# Design review: a minibinder for an ArnR1-like protein

The target was the ArnR1-like winged helix-turn-helix domain-containing protein from Nitrososphaera viennensis.

Target sequence: MLMKSFDPDIRVLCRLAEAFSNAISLKKTHLHLASRLRWDLFNKYIEWLCANNYVLTDGNTYCLTSSGKEMFAKCLEFNVYLYGQRRT

Starting binder sequence: QSVYDIAYEIAKAVLEALLVKEGATTREQRYRVLRRVLRMFLKLGPKLQAEKDARDAATGNNQ

This is the structural model for those sequences.
Amino acid sequence: MLMKSFDPDIRVLCRLAEAFSNAISLKKTHLHLASRLRWDLFNKYIEWLCANNYVLTDGNTYCLTSSGKEMFAKCLEFNVYLYGQRRT
Amino acid sequence: QSVYDIAYEIAKAVLEALLVKEGATTREQRYRVLRRVLRMFLKLGPKLQAEKDARDAATGNNQ
């Protein structure tokens, strides 16, 4: 059974979301660098993303599913809501 | 029309309520509340999608 109870950090998810906002598909090394995680923890995030059908891969490149696009967009919105509130 | 839009609005309403109830004013306090709400959001999205898919399959409403 895959690690569906994995509890991801919003800050990591936002870094990944920003990486995907610049390209529809990315290489694993690009995502790893964007995540700023150790390799072992990064692989747990990838497994979780794939298991929940947020990301698809051919083993070399990674792209968002429709659900992944929506999930990542909302992660970014949470972050803006918390830290980027308008002053006026 | 996405169920993730619905899940987000529910989670945001909960987030706002908890921020007020717990008096979360610092960045760290607000982050701790968001972490709890994010867990709810990430469970709610797939659950709502599965329920919608089941309803659509049962009624033939497949748009």

Every structure and effect reported here came from computational prediction of the interface, not from measurement.

## 1. Asp5Glu + Tyr8Lys + Arg30Trp

On the binder's first helix, Asp5 formed a salt bridge with target Lys74, and Tyr8 lay against target Lys74, Glu77 and Phe78. On its second, Arg30 touched target Leu82. Carrying these replacements, the binder was predicted to attach far less firmly, so the starting design remained the incumbent. No reliable bound arrangement emerged, and no single replacement could be blamed.

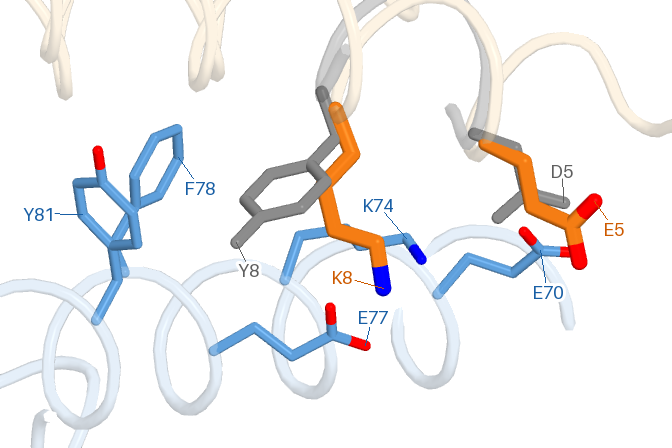
Tyr8Lys and Asp5Glu are overlaid on the earlier pose near target Glu70, Lys74, Glu77 and Phe78, with old side chains gray, new ones orange and target residues blue. In every panel, a dashed line is a polar contact in that particular model; the discussion ignores those that don't recur across predictions.

## 2. Tyr4His

Binder Tyr4 hydrogen-bonded to target Tyr54 and nestled among target Tyr54, Ser67, Glu70 and Met71. When histidine was modeled here, it appeared to impair binding. His4 lost both interactions with Tyr54 while keeping the others, suggesting that the reach of tyrosine's ring and hydroxyl mattered.

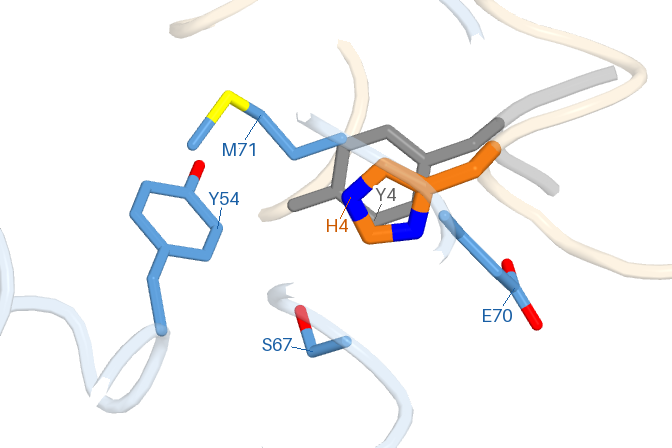
Tyr4His is shown with target Tyr54, Ser67, Glu70 and Met71.

## 3. Tyr8Asp

This candidate changed only binder Tyr8, the ring covering target Lys74, Glu77 and Phe78. Relative to the incumbent, aspartate made the predicted interaction far weaker. The binder could not be placed with confidence. Losing a broad aromatic surface and bringing a negative charge near Glu77 were both plausible causes.

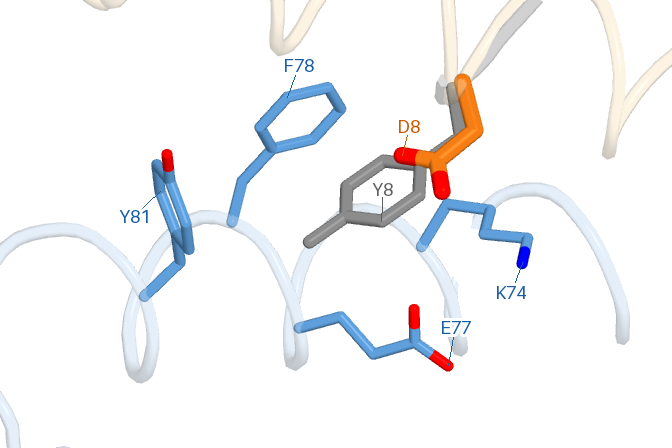
Tyr8Asp is shown with target Lys74, Glu77, Phe78 and Tyr81.

## 4. Arg27Tyr + Arg39Lys

On the binder's second helix, Arg27 rested against target Tyr83, and Arg39 formed a salt bridge with target Asp7. With both replaced, the binder was expected to attach more firmly, and it became the incumbent.

Tyr27 contacted target Leu82 as well as Tyr83, and binder Arg30 gained a hydrogen bond to the backbone of target Tyr81. Lys39 only grazed Asp7. Added aromatic packing may have outweighed the lost salt bridge, although neither replacement was tested alone.

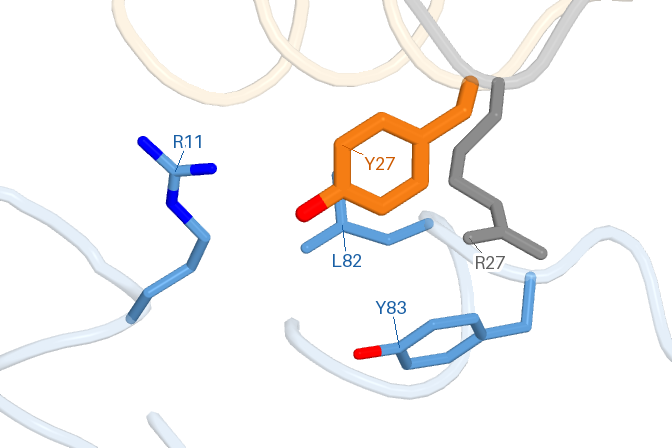
Arg27Tyr is shown with target Arg11, Leu82 and Tyr83.

## 5. Ser2Ala + Tyr27Pro

Ser2, in the binder's opening loop, hydrogen-bonded to target Glu70, while Tyr27 covered target Leu82 and Tyr83. The modeled pair appeared to impair binding severely. Ala2 made no lasting contact, Pro27 merely brushed Tyr83, and binder Arg30 lost its bond to the target backbone. Removing a hydroxyl and an aromatic ring probably contributed, and proline may also have disturbed the helix.

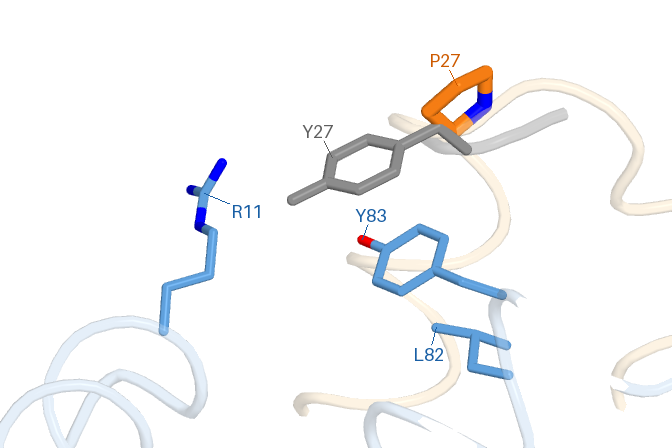
Tyr27Pro is shown with target Arg11, Leu82 and Tyr83.

## 6. Tyr8Thr + Lys39Ile + Phe41Met

Binder Tyr8 and Phe41 both pressed against target Lys74 and Phe78, with Tyr8 also reaching Glu77. Binder Lys39 scarcely met target Asp7. Against the incumbent, these replacements made the computed interaction far weaker. There was no dependable pose to inspect, but removing two rings from one patch was a likely cost.

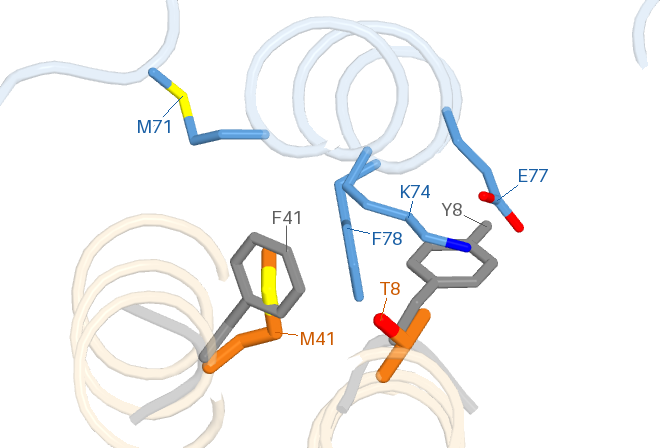
Tyr8Thr and Phe41Met are shown with target Met71, Lys74, Glu77 and Phe78.

## 7. Arg30Trp

Binder Arg30 touched target Leu82 and hydrogen-bonded to the backbone of target Tyr81. Carrying tryptophan instead, the binder was predicted to hold far less firmly. Trp30 lost the bond and hardly reached Leu82. Binder Tyr27 also lost its packing, and binder Tyr4 its bond to target Tyr54. The rigid ring apparently fitted poorly where a flexible hydrogen-bond donor had sat.

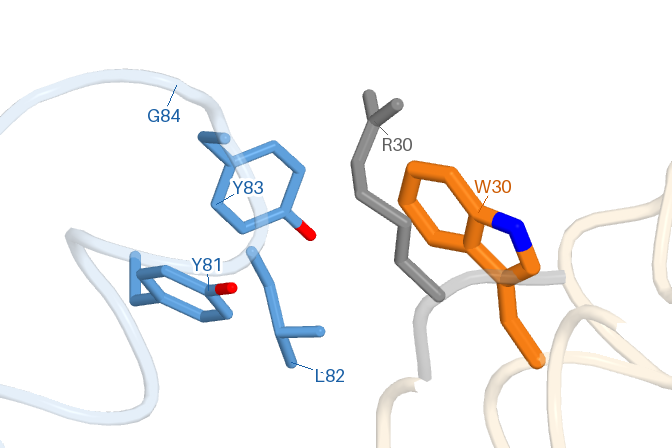
Arg30Trp is shown with target Tyr81, Leu82, Tyr83 and Gly84.

## 8. Leu15Phe + Lys39Ser

Binder Leu15 spanned target Phe78 and Tyr81, whereas Lys39 made only glancing contact with target Asp7. In the model, this pair appeared to impair binding greatly. Phe15 kept only Tyr81, and binder Glu16 lost its hydrogen bond and packing with that residue. The larger ring may have unsettled this patch, at a cost that new hydrogen bonds, including one from Ser39 to Asp7, did not repay.

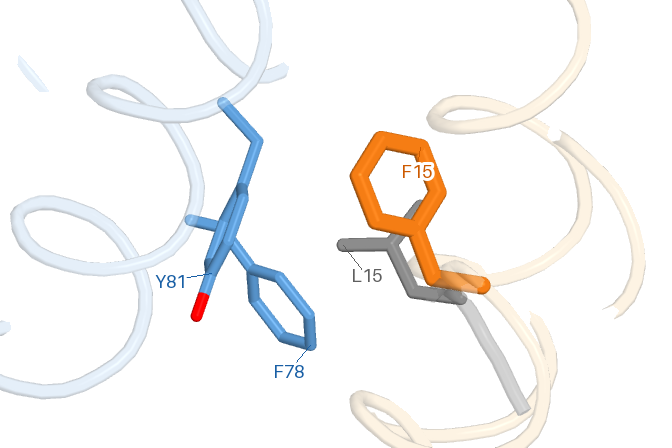
Leu15Phe is shown with target Phe78 and Tyr81.

## 9. Tyr8Asp + Leu15Ile + Phe41Tyr

All three original binder residues touched target Phe78, among other neighbors. Compared with the incumbent, replacing them made the predicted interaction far weaker. Ile15 and Tyr41 kept their predecessors' partners. Asp8 formed a salt bridge with target Lys74, but lost Phe78 and sat near the like charge of target Glu77. Binder Tyr4 also separated from target Tyr54 and Met71. The salt bridge seemed a poor substitute for aromatic packing.

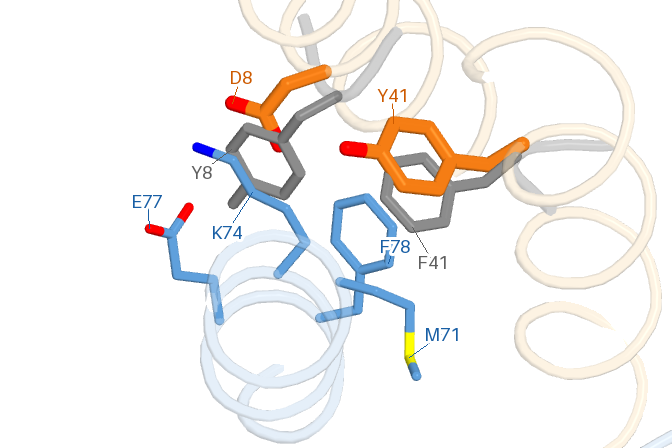
Tyr8Asp and Phe41Tyr are shown with target Met71, Lys74, Glu77 and Phe78.

## 10. Tyr8Asp + Tyr27Ile + Tyr31Val

Binder Tyr31 hydrogen-bonded to target Asp9 and lay against target Asp9, Ile10, Arg11 and Leu82. Binder Tyr8 and Tyr27 covered the patches around target Phe78 and Tyr83, respectively. Without these three tyrosines, the binder was expected to attach far less firmly. Its placement was uncertain, and because Tyr8Asp alone had been so damaging, the other two replacements could not be judged.

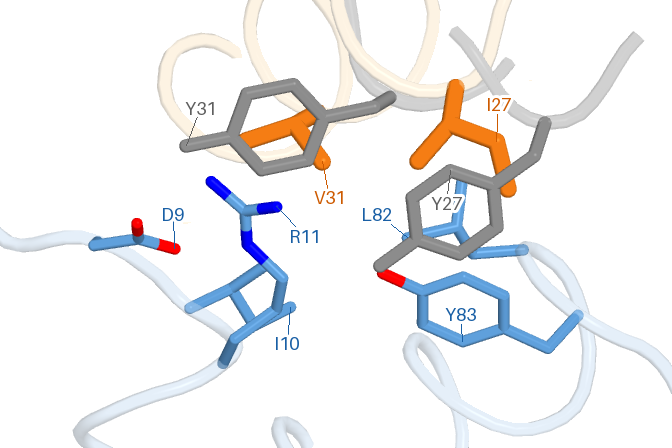
Tyr31Val and Tyr27Ile are shown with target Asp9, Ile10, Arg11, Leu82 and Tyr83.

## 11. Leu38Phe

Leu38, on the binder's second helix, contacted only target Ile10. Modeled alone, phenylalanine appeared to leave binding about the same, and the incumbent stayed. Phe38 additionally reached target Leu13, Cys75 and Phe78, and binder Tyr27 gained a hydrogen bond to target Arg11. However, binder Tyr31 lost packing against target Asp9 and Ile10, so gains and losses may have canceled.

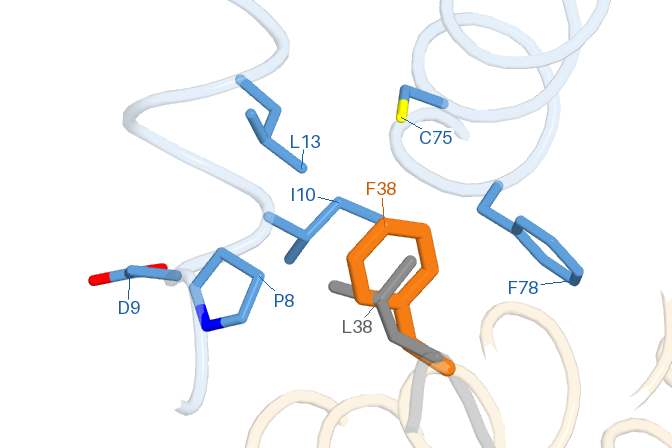
Leu38Phe is shown with target Ile10, Leu13, Cys75 and Phe78.

## 12. Ser2Tyr

Binder Ser2 supplied a hydrogen bond to target Glu70. Relative to the incumbent, tyrosine made the computed interaction weaker. Tyr2 found no stable partner on the target. Although it also carried a hydroxyl, its much longer side chain probably could not position that group as serine had.

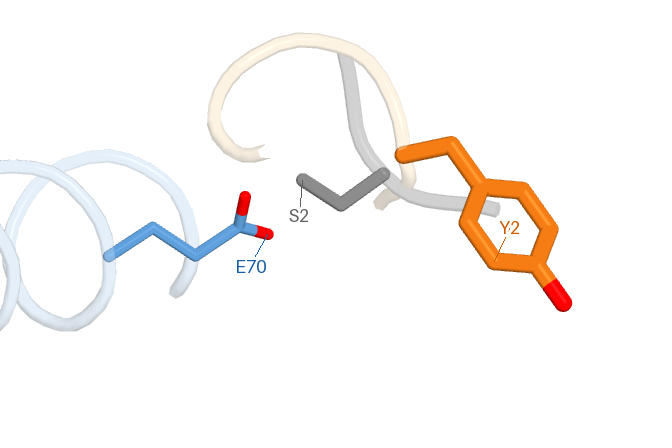
Ser2Tyr is shown with target Glu70.

## 13. Tyr8Met + Arg30Val + Leu42Val

Binder Leu42 sat against target Pro8, Trp48 and Met71. Binder Tyr8 covered target Lys74, Glu77 and Phe78, and Arg30 engaged target Tyr81 and Leu82. With all three replaced, the binder was predicted to attach far less firmly. No trustworthy complex resulted, leaving reduced packing and the loss of arginine's hydrogen bond as possible explanations.

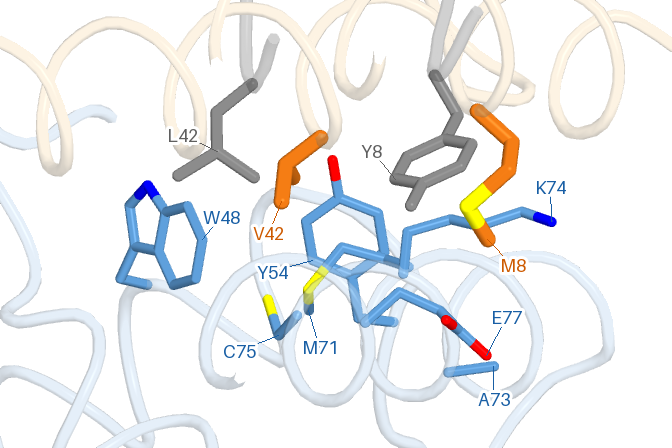
Leu42Val and Tyr8Met are overlaid on the earlier pose near target Trp48, Met71, Lys74 and Glu77.

## 14. Arg30Leu + Tyr31His + Leu34Phe

All three binder residues touched target Leu82. Arg30 and Tyr31 also hydrogen-bonded to target Tyr81 and Asp9, respectively, and Leu34 met target Ile10 and Phe78. The modeled combination appeared to impair binding sharply.

Phe34 kept the same partners, but Leu30, now against target Leu82 and Arg86, could not supply arginine's bond. His31 exchanged its predecessor's contacts for target Tyr83. Losing the two original hydrogen bonds may have contributed.

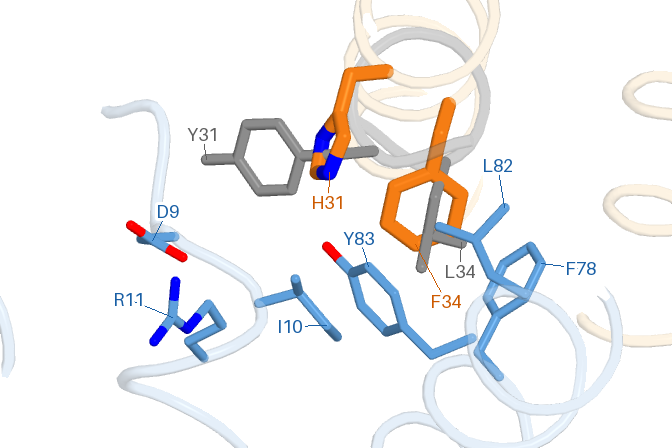
Tyr31His and Leu34Phe are shown with target Asp9, Ile10, Phe78, Leu82 and Tyr83.

## 15. Pro46Lys

Pro46, farther along the binder's second helix, only skimmed target Tyr54. Lysine made the predicted interaction stronger than the incumbent's, and this candidate took its place. Lys46 lay against target Asn52 and hydrogen-bonded to it, while binder Ser2 gained packing against target Glu70. The long side chain probably helped by reaching a new polar partner, and removing proline may also have suited the helix.

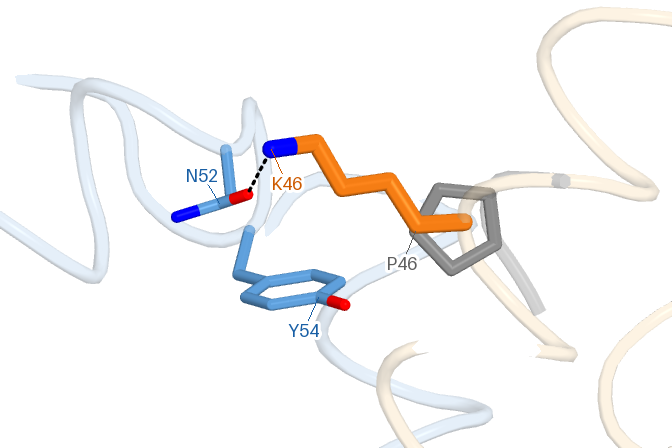
Pro46Lys is shown with target Asn52 and Tyr54.

## 16. Ala11Lys + Leu38Phe + Asn62His

Binder Ala11 touched target Phe78, Leu38 touched target Ile10, and Asn62, in the binder's tail, had no lasting contact. Carrying these replacements, the binder was expected to attach more firmly, and it became the incumbent.

Phe38 again added target Leu13, Cys75 and Phe78, while Lys11 only grazed Phe78 and His62 stayed free. Binder Asp5 gained packing against target Lys74, and Tyr27 bonded to target Arg11, though binder Tyr31 lost target Ile10. Leu38Phe alone had been neutral before Lys46 was present, so the benefit seemed to depend on its companions or background. The contacts did not settle which.

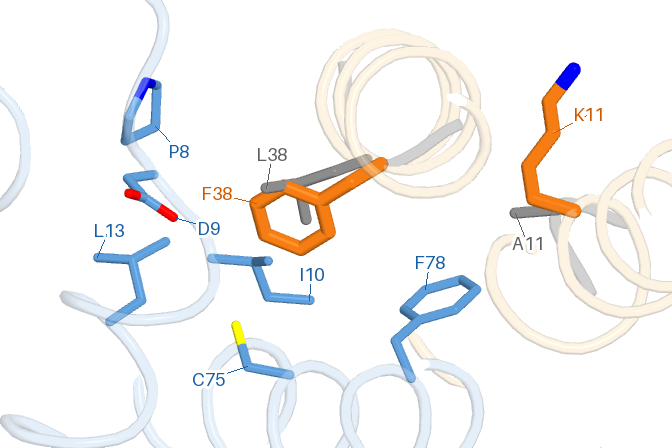
Leu38Phe and Ala11Lys are shown with target Ile10, Leu13, Cys75 and Phe78.

## 17. Val20Ile

Val20, on the binder's first helix, had no consistent contact with the target. When modeled, isoleucine appeared to leave binding essentially unaffected, and it was not kept. Ile20 likewise found no partner, as seemed reasonable for a conservative change outside the contact surface.

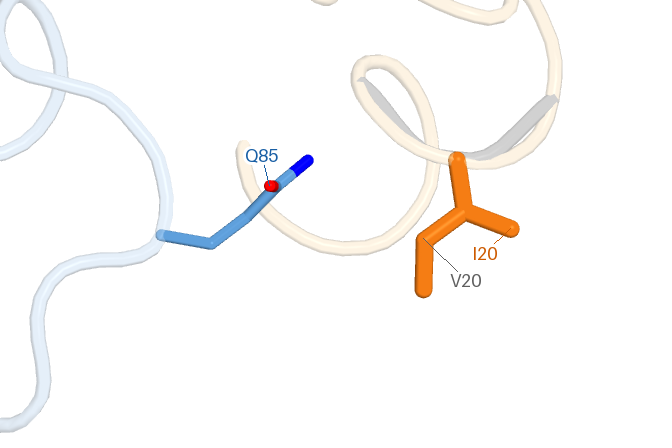
Val20Ile is shown with target Gln85.

## 18. Lys11Val + Arg35Glu + Lys39Tyr

Binder Arg35 formed a salt bridge with target Asp7 and hydrogen-bonded to its backbone. Binder Lys11 and Lys39 lightly touched target Phe78 and Asp7, respectively. Against the incumbent, the replacements made the computed interaction weaker. Val11 packed against Phe78 and Tyr39 remained marginal, but Glu35 disengaged, and binder Tyr27 lost its bond to target Arg11. Reversing the charge beside Asp7 was the likeliest cause, though it was not isolated.

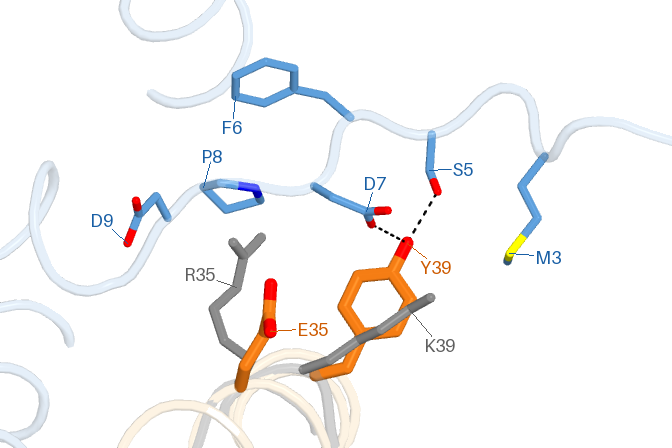
Arg35Glu and Lys39Tyr are shown with target Phe6, Asp7, Pro8 and Asp9.

## 19. Gly23Asn + Tyr27Arg + Asn61Leu

Binder Tyr27 bonded to target Arg11 and covered target Leu82 and Tyr83. Neither Gly23, in the binder's connecting loop, nor Asn61 had a regular target partner. With these replacements, the binder was predicted to attach far less firmly, and the incumbent stayed. No reliable pose was available to explain why. Arg27 had been tolerated in the starting design, so losing the loop's flexible glycine may also have mattered.

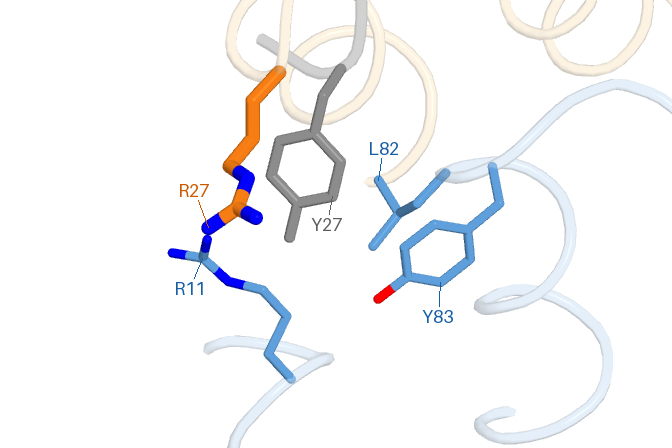
Tyr27Arg is overlaid on the earlier pose near target Arg11, Leu82 and Tyr83.

## The resulting design

Candidate 16 was the best overall, with far stronger predicted binding than the start and a confidently modeled interface. It carried Ala11Lys + Arg27Tyr + Leu38Phe + Arg39Lys + Pro46Lys + Asn62His.

Final binder sequence: QSVYDIAYEIKKAVLEALLVKEGATTYEQRYRVLRRVFKMFLKLGKKLQAEKDARDAATGNHQ

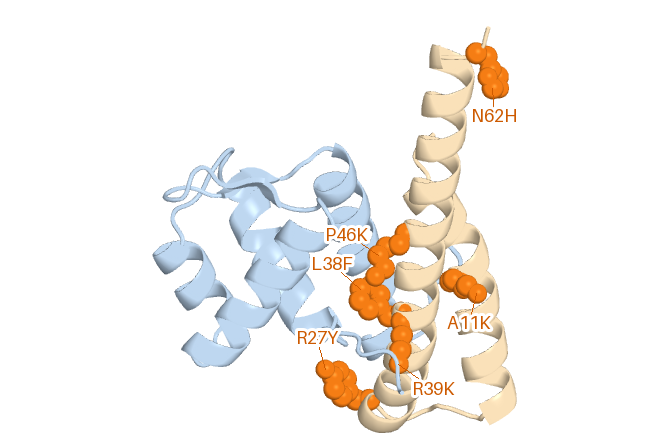
The final complex is shown with the target pale blue, the binder pale orange and side chains that differ from the start as orange spheres.

## What the predictions favored

The predictions favored a hydrophobic, aromatic-rich face over target Ile10, Phe78, Tyr81 and Leu82. Binder Tyr8 had the clearest support, since every candidate that replaced it fared far worse. Binder Leu15, Tyr27, Tyr31, Leu34 and Phe41 filled out that face, and Leu42 extended it toward target Trp48, though these were only changed alongside other residues. Binder position 38 accepted either leucine or phenylalanine.

Around this core, the favored side chains had the reach and charge to meet specific polar partners. Single replacements supported binder Ser2 beside target Glu70, Tyr4 beside target Tyr54, Arg30 at the backbone of target Tyr81, and Lys46 beside target Asn52. Less direct evidence favored binder Asp5 opposite target Lys74 and Arg35 opposite target Asp7.

The predictions argued against an acid at binder position 8, histidine at 4 and bulky rings at 2 or 30. More tentatively, they disfavored phenylalanine at 15, proline at 27 and an acid at 35. The designs they preferred added contacts while keeping the aromatic core and its flanking hydrogen bonds largely in place.